The binder covers a mostly helical surface on an Hpt domain-containing protein from a Calditrichota bacterium. A strip of leucines runs along this surface, bordered by acidic side chains and by a patch of threonine, alanine and asparagine.

Target sequence: MGEVLNREELMARVDNDLELLGELIELYREDAPELLEQVRKAIEEHHGPNLKHYAHTLKGAVGNFCAQRAYELAYKLEKAGAENDFSTAAQDYQALVEELQRVEQALDGLASECAAGSSV

Starting minibinder, 67 residues: NDEDDDGPNSLYGRYAPRKMEKAERAMLESLRRRLAALGGDDSPEAIATAIRKALIVYQFFLNMLFN

This is the structural model for those sequences.
Amino acid sequence: MGEVLNREELMARVDNDLELLGELIELYREDAPELLEQVRKAIEEHHGPNLKHYAHTLKGAVGNFCAQRAYELAYKLEKAGAENDFSTAAQDYQALVEELQRVEQALDGLASECAAGSSV
Amino acid sequence: NDEDDDGPNSLYGRYAPRKMEKAERAMLESLRRRLAALGGDDSPEAIATAIRKALIVYQFFLNMLFN
Repeated sequence: MGEVLNREELMARVDNDLELLGELIELYREDAPELLEQVRKAIEEHHGPNLKHYAHTLKGAVGNFCAQRAYELAYKLEKAGAENDFSTAAQDYQALVEELQRVEQALDGLASECAAGSSV
Repeated sequence: NDEDDDGPNSLYGRYAPRKMEKAERAMLESLRRRLAALGGDDSPEAIATAIRKALIVYQFFLNMLFN
């Protein structure tokens, strides 16, 4: 959890507004499952352009939450797609899935603080 | 080469315009909720804050498209 995301940087980006953070988390949750499935499919199909595109979108999403490890894994997959080099893509995808689970747990903790802070 | 516009089924045609529309909708939904939460408080500072935070939602999506 300590290095899953930079909590201080994230809170500064959302102006210490936990309700805003909660809104961003909900929007991420709406998109993330499809993005991740499209990455999986692109790897399975060896579809470089799709892998590049969907990994890029995931990279931006996790970068918005200051999640450095997830960002690096998504970036590695984006480069794999751009280069049509799938030699480590399955391993990187599995690592990304695991890291995104850690990111989701960290975000859930922060979102709970938002709901408690705005309770009325 | 992808200089050719492949029409609505190209990666660009499928994803970039729809992500922009989604970003605008998310921003407007956030703004609507924040104005409703003011409960009729129409002070300039409260409204400006609601607008600024809705714009953060929009910027979030722009980073996904361009970074």

Every statement about binding here comes from a predicted score for the interface, and the structures are likewise computed rather than measured.

On the binder's first helix, A26 rests against target L27, while K22, S30 and R34 meet the acidic border. The second helix lays I56, V57, F60 and F61 along the leucines, pairs K53 with target D17, and brings N63 and M64 to the neighbouring patch. Each mutant is made from the working design, the best binder so far, and compared with it.

## Mutant 1

Q: What happens with A to F at position 26, K to R at position 53 and F to L at position 60?

A: Predicted affinity falls. In the working design, A26 touches target L27, K53 meets target D17 and L20, and F60 lies against target L24 and N64. The mutant cannot be placed confidently, so its contacts are unknown. Crowding at 26 or a smaller hydrophobic surface at 60 could matter, but no mutation can be singled out.

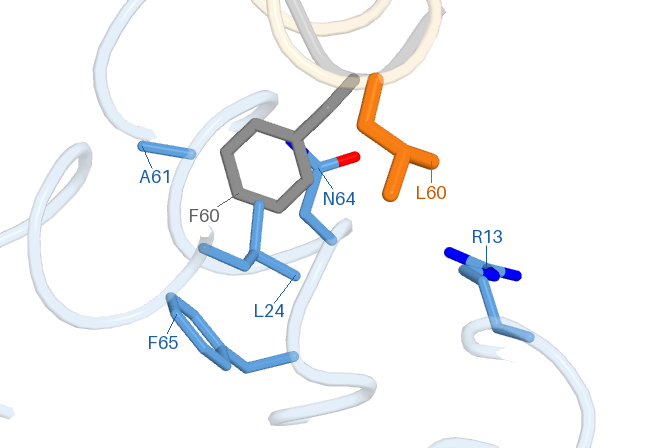
F to L at position 60 near target L24, N64 and F65, with the old side chain gray, the new one orange and target residues blue. Throughout, dashed lines are the polar contacts of just the one model drawn; the discussion ignores those that don't recur across predictions.

## Mutant 2

Q: How does K to Y at position 53, in the second helix, fare alone?

A: The mutant is inferior by the score. Lysine lies against target L20 and D17 and forms a salt bridge with the latter. There is no reliable structure with tyrosine, but a neutral ring cannot keep that charge pair, which plausibly contributes to the loss.

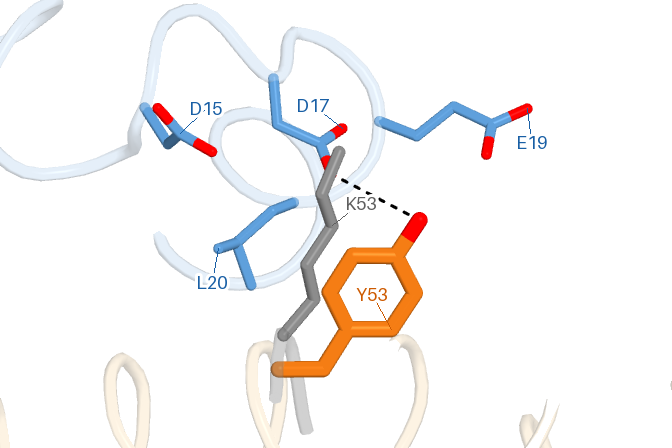
K to Y at position 53, beside target D15, D17, E19 and L20.

## Mutant 3

Q: What follows from R to N at position 34, V to R at position 57 and F to Y at position 61?

A: By the model, this binder is less likely to bind, and its placement is uncertain. The original R34 forms salt bridges with target D17 and E23, while V57 and F61 cover target L24 and L27 respectively. Removing a charge from the acidic border and bringing polar groups to the leucines may each carry a cost.

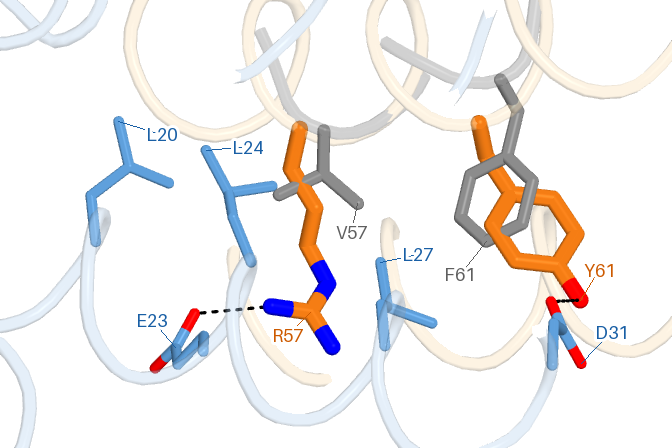
V to R at position 57 and F to Y at position 61, with target L20, E23, L24, L27 and D31.

## Mutant 4

Q: What does E to R at position 24, in the first helix, do?

A: Predicted affinity stays about the same. Neither side chain holds a steady contact with the target, which probably explains why reversing the charge is tolerated. Binder R34 loses its packing against target L20 at no evident cost, and the working design is kept.

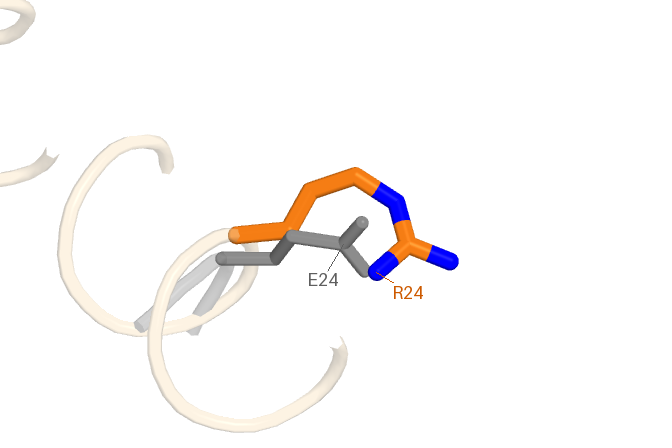
E to R at position 24, with no target residue close enough to draw.

## Mutant 5

Q: And K to R at position 19, earlier in that helix?

A: The two designs are about level by the score, so the mutation is not kept. The positive charge remains, and neither residue engages the target consistently. Again, binder R34 comes away from target L20.

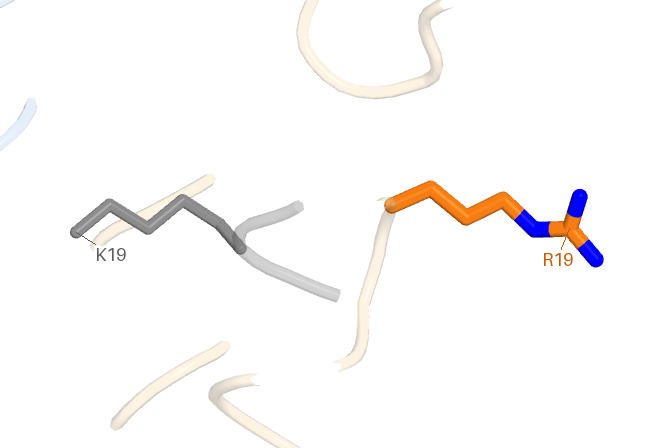
K to R at position 19, with the old binder laid onto the new pose and no target residue near enough to show.

## Mutant 6

Q: How does the model respond to Y to Q at position 15?

A: It finds the mutant about as likely to bind, and tyrosine stays. In these structures, neither the aromatic ring nor the amide at this first-helix position has a lasting target partner, so there seems little to lose. The packing of binder R34 on target L20 disappears here too.

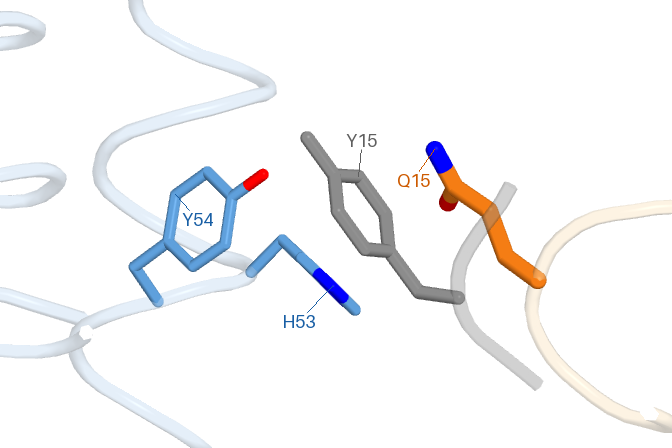
Y to Q at position 15, near target H53 and Y54.

## Mutant 7

Q: What comes of K to H at position 19?

A: Predicted affinity is essentially unchanged, and the working design stands. Histidine is shorter than lysine and mostly neutral, but it also makes no steady target contact, suggesting that charge here matters little. Binder R34 once more releases target L20.

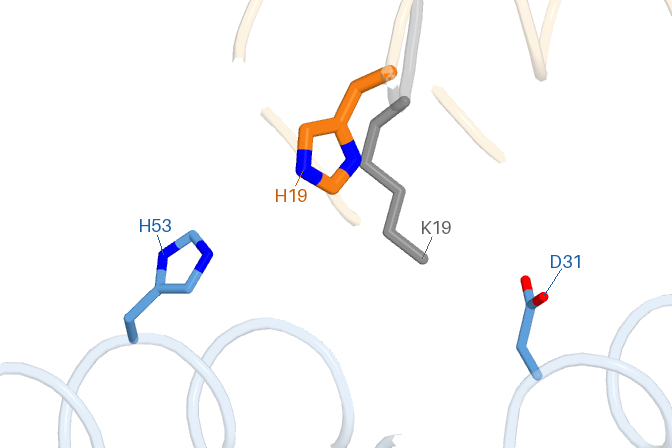
K to H at position 19, with target D31 and H53.

## Mutant 8

Q: Where do A to H at position 26, K to E at position 53 and L to M at position 65 lead?

A: They give a design that is inferior by the score, with no dependable pose. Glutamate replaces the salt-bridge partner of target D17 with a like charge, so repulsion is a reasonable suspect. Histidine may also fit poorly where alanine meets target L27, whereas binder L65 has no steady contact to lose. The effects cannot be separated.

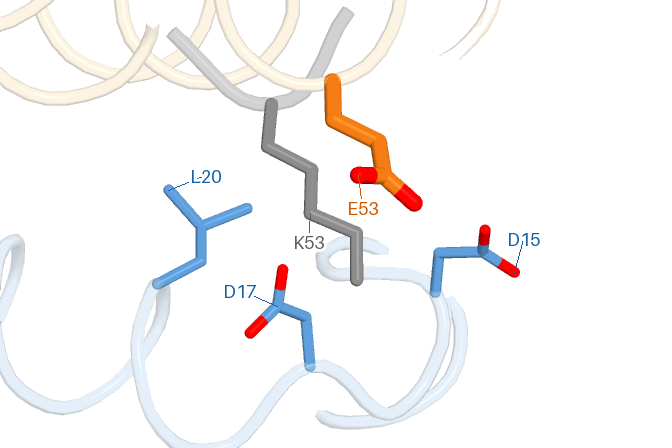
K to E at position 53, beside target D15, D17 and L20.

## Mutant 9

Q: What is the effect of R to T at position 34, in the first helix?

A: Binding becomes less likely, by the model. Arginine reaches target D17 and E23 with its charged tip and leans on target L20. The mutant's contacts are unresolved, but threonine is short and uncharged. Since other mutants shed the packing on target L20 without penalty, the salt bridges are probably the important loss.

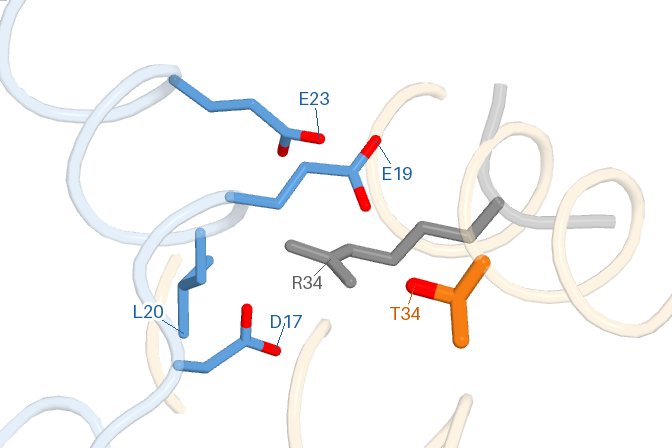
R to T at position 34, with target D17, E19, L20 and E23.

## Mutant 10

Q: What about E to D at position 3, L to P at position 11 and A to K at position 16?

A: Predicted affinity holds roughly steady, and none is carried forward. Position 3 lies in the opening loop and the others in the first helix, all without stable target contacts before or after. Even proline, which often disrupts helices, is tolerated. Binder R34 again loses its packing on target L20.

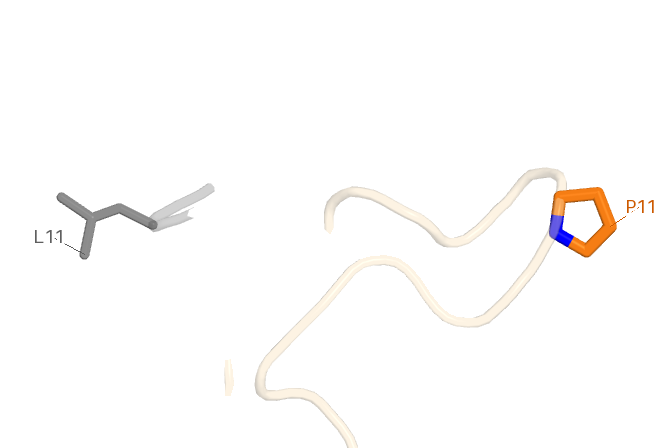
L to P at position 11, with the old binder laid onto the new pose and no target residue within drawing range.

## Mutant 11

Q: How do Y to T at position 15, M to L at position 64 and N to Y at position 67 fare together?

A: Predicted affinity falls, and no trustworthy arrangement emerges. Beforehand, Y15 has no steady contact, M64 nestles against target T57 and A61, and the terminal N67 grazes target H56 and K59. Branched leucine may fit less well than flexible methionine, though the other mutations could contribute.

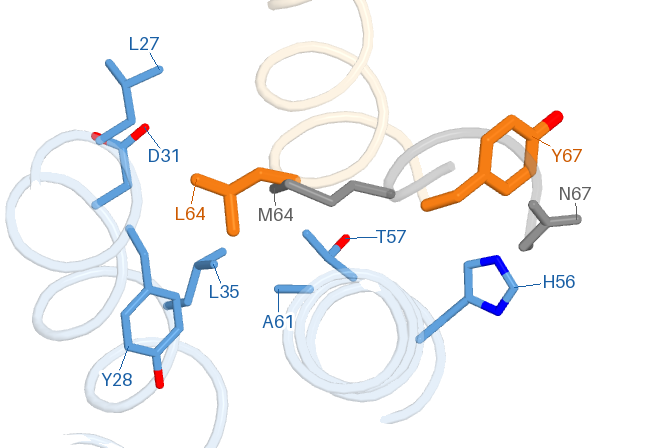
M to L at position 64 and N to Y at position 67, with target residues including D31, H56, T57 and A61.

## Mutant 12

Q: What results from L to Y at position 11, R to N at position 33 and K to V at position 53?

A: This mutant is far inferior by the score. In the working design, L11 has no steady partner, R33 only brushes target E23, and K53 engages target D17 and L20. Removing both positive charges near the acidic border may explain the large drop, but there is no reliable structure to check this against.

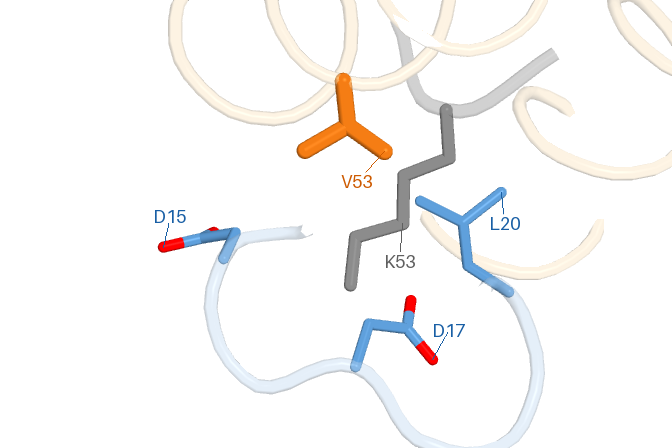
K to V at position 53, near target D15, D17 and L20.

## Mutant 13

Q: What do L to V at position 11, M to L at position 64 and N to K at position 67 produce?

A: The model finds this binder less likely to bind and cannot settle its position. Of the replaced residues, only M64 has firm contacts, with target T57 and A61. Leucine at 64 is shared with mutant 11, which adds to the suspicion, but both mutants also put a longer side chain at 67.

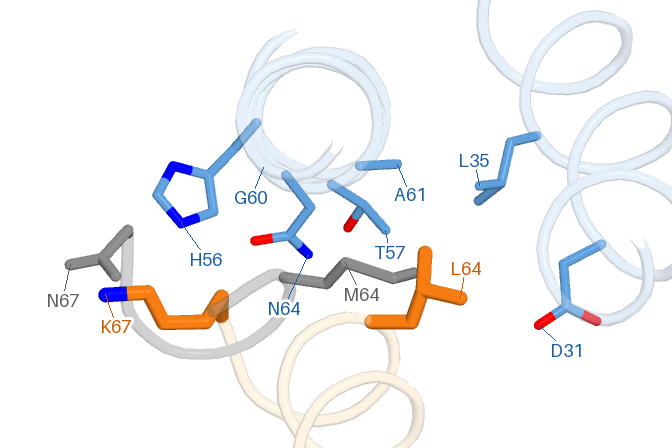
M to L at position 64 and N to K at position 67, with target residues including H56, T57, G60 and A61.

## Mutant 14

Q: What happens with L to E at position 11, F to Y at position 60 and N to A at position 67?

A: Predicted affinity rises sharply, and this becomes the working design. F60 lies against target L24 and N64. Y60 packs against target L27 and N64, keeps the backbone hydrogen bond to that asparagine, and adds hydrogen bonds to target D31 and the backbone of target Y28. Tyrosine seems to suit a hydrophobic site with polar partners in reach of its hydroxyl.

A67 makes a backbone hydrogen bond to target H56, which N67 only grazes. E11, like the leucine before it, has no steady contact, and binder V57 loses its packing on target L24. The contacts point toward Y60, but the gain belongs to the three mutations together.

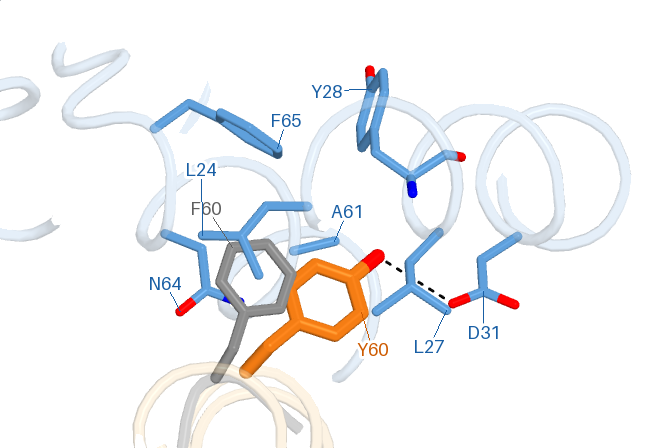
F to Y at position 60, among target L24, L27, Y28, D31 and N64.

## Mutant 15

Q: How does K to R at position 22, in the first helix, compare?

A: It is superior by the score and is carried forward. K22, paired with target D31 at the start, only skims it in the working design. Arginine forms salt bridges with target E30 and D31, perhaps because its broad charged tip spans neighbouring acids. The gain comes despite binder A67 losing its backbone hydrogen bond to target H56.

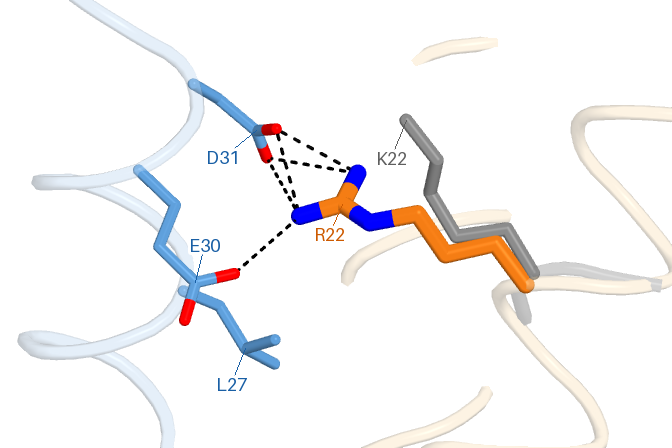
K to R at position 22, with target L27, E30 and D31.

## Mutant 16

Q: What follows from K to L at position 19, R to K at position 22 and A to V at position 26?

A: The mutant is more likely to bind, by the model, and becomes the working design. V26 packs against target L27, which alanine by now scarcely reaches, so a modestly larger hydrophobic group may fill a gap. K22 keeps the salt bridges to target E30 and D31, showing that they do not require arginine. Position 19 trades a faint contact with target H53 for one with target T57.

Elsewhere, binder D6 gains packing on target P49 and a hydrogen bond to target H53, and binder E11 gains a hydrogen bond to target Q38. Hydrogen bonds are lost from binder S30 to target E23, along with backbone ones from binder L65 and A67 to target H56 and K59. No single mutation can claim the improvement.

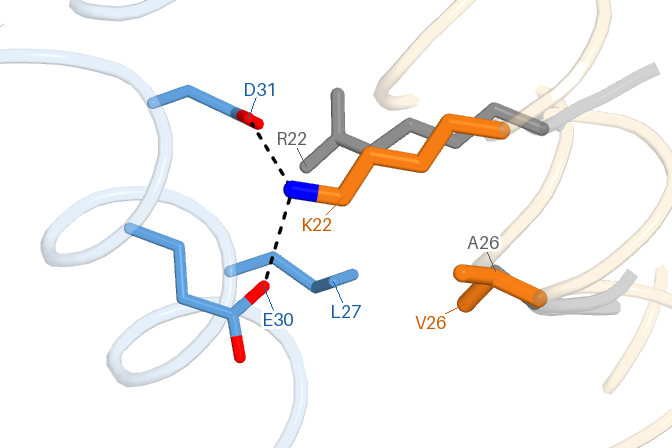
R to K at position 22 and A to V at position 26, beside target L27, E30 and D31.

## The resulting design

Mutant 16 is the best overall, with a confidently modelled interface and predicted affinity far above the start. It differs from the starting binder by E11, L19, V26, Y60 and A67.

Final sequence: NDEDDDGPNSEYGRYAPRLMEKAERVMLESLRRRLAALGGDDSPEAIATAIRKALIVYQYFLNMLFA

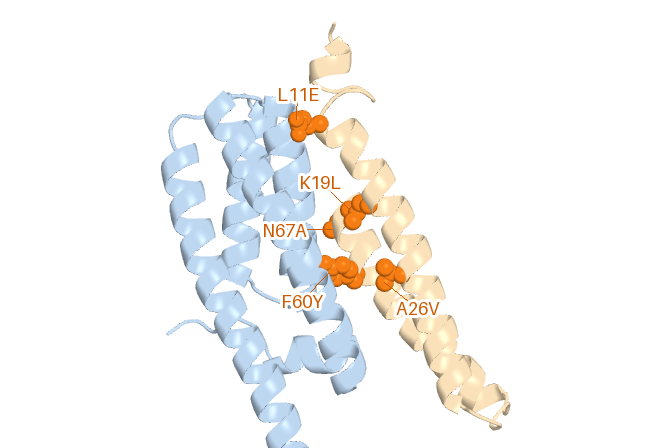
The whole final complex, with the target pale blue, the binder pale orange and side chains that differ from the start as orange spheres.

## What the target wants

At the centre, the predictions favor hydrophobic cover for the leucine strip: binder I56 on target L20, and V26 and F61 on target L27. They favor tyrosine at 60, combining ring packing with hydrogen bonds, and methionine at 64 against target T57 and A61, although these preferences rest on contacts and combined mutations.

Along the acidic border, they favor long, positive side chains: binder K53 for target D17, R33 and R34 for target E23, and lysine or arginine at 22 for target E30 and D31. In the final model, binder D6, E11, Y12, Y15 and R18 extend the interface toward target E34, Q38, H53 and Y54, but their individual worth there is untested.

The clearest things to avoid are tyrosine at 53 and threonine at 34, each of which removes a positive charge and alone lowers predicted affinity. More tentatively, the predictions disfavor other replacements for K53, rings at 26, added polarity at 57 and 61, leucine at 60 or 64, and long side chains at 67.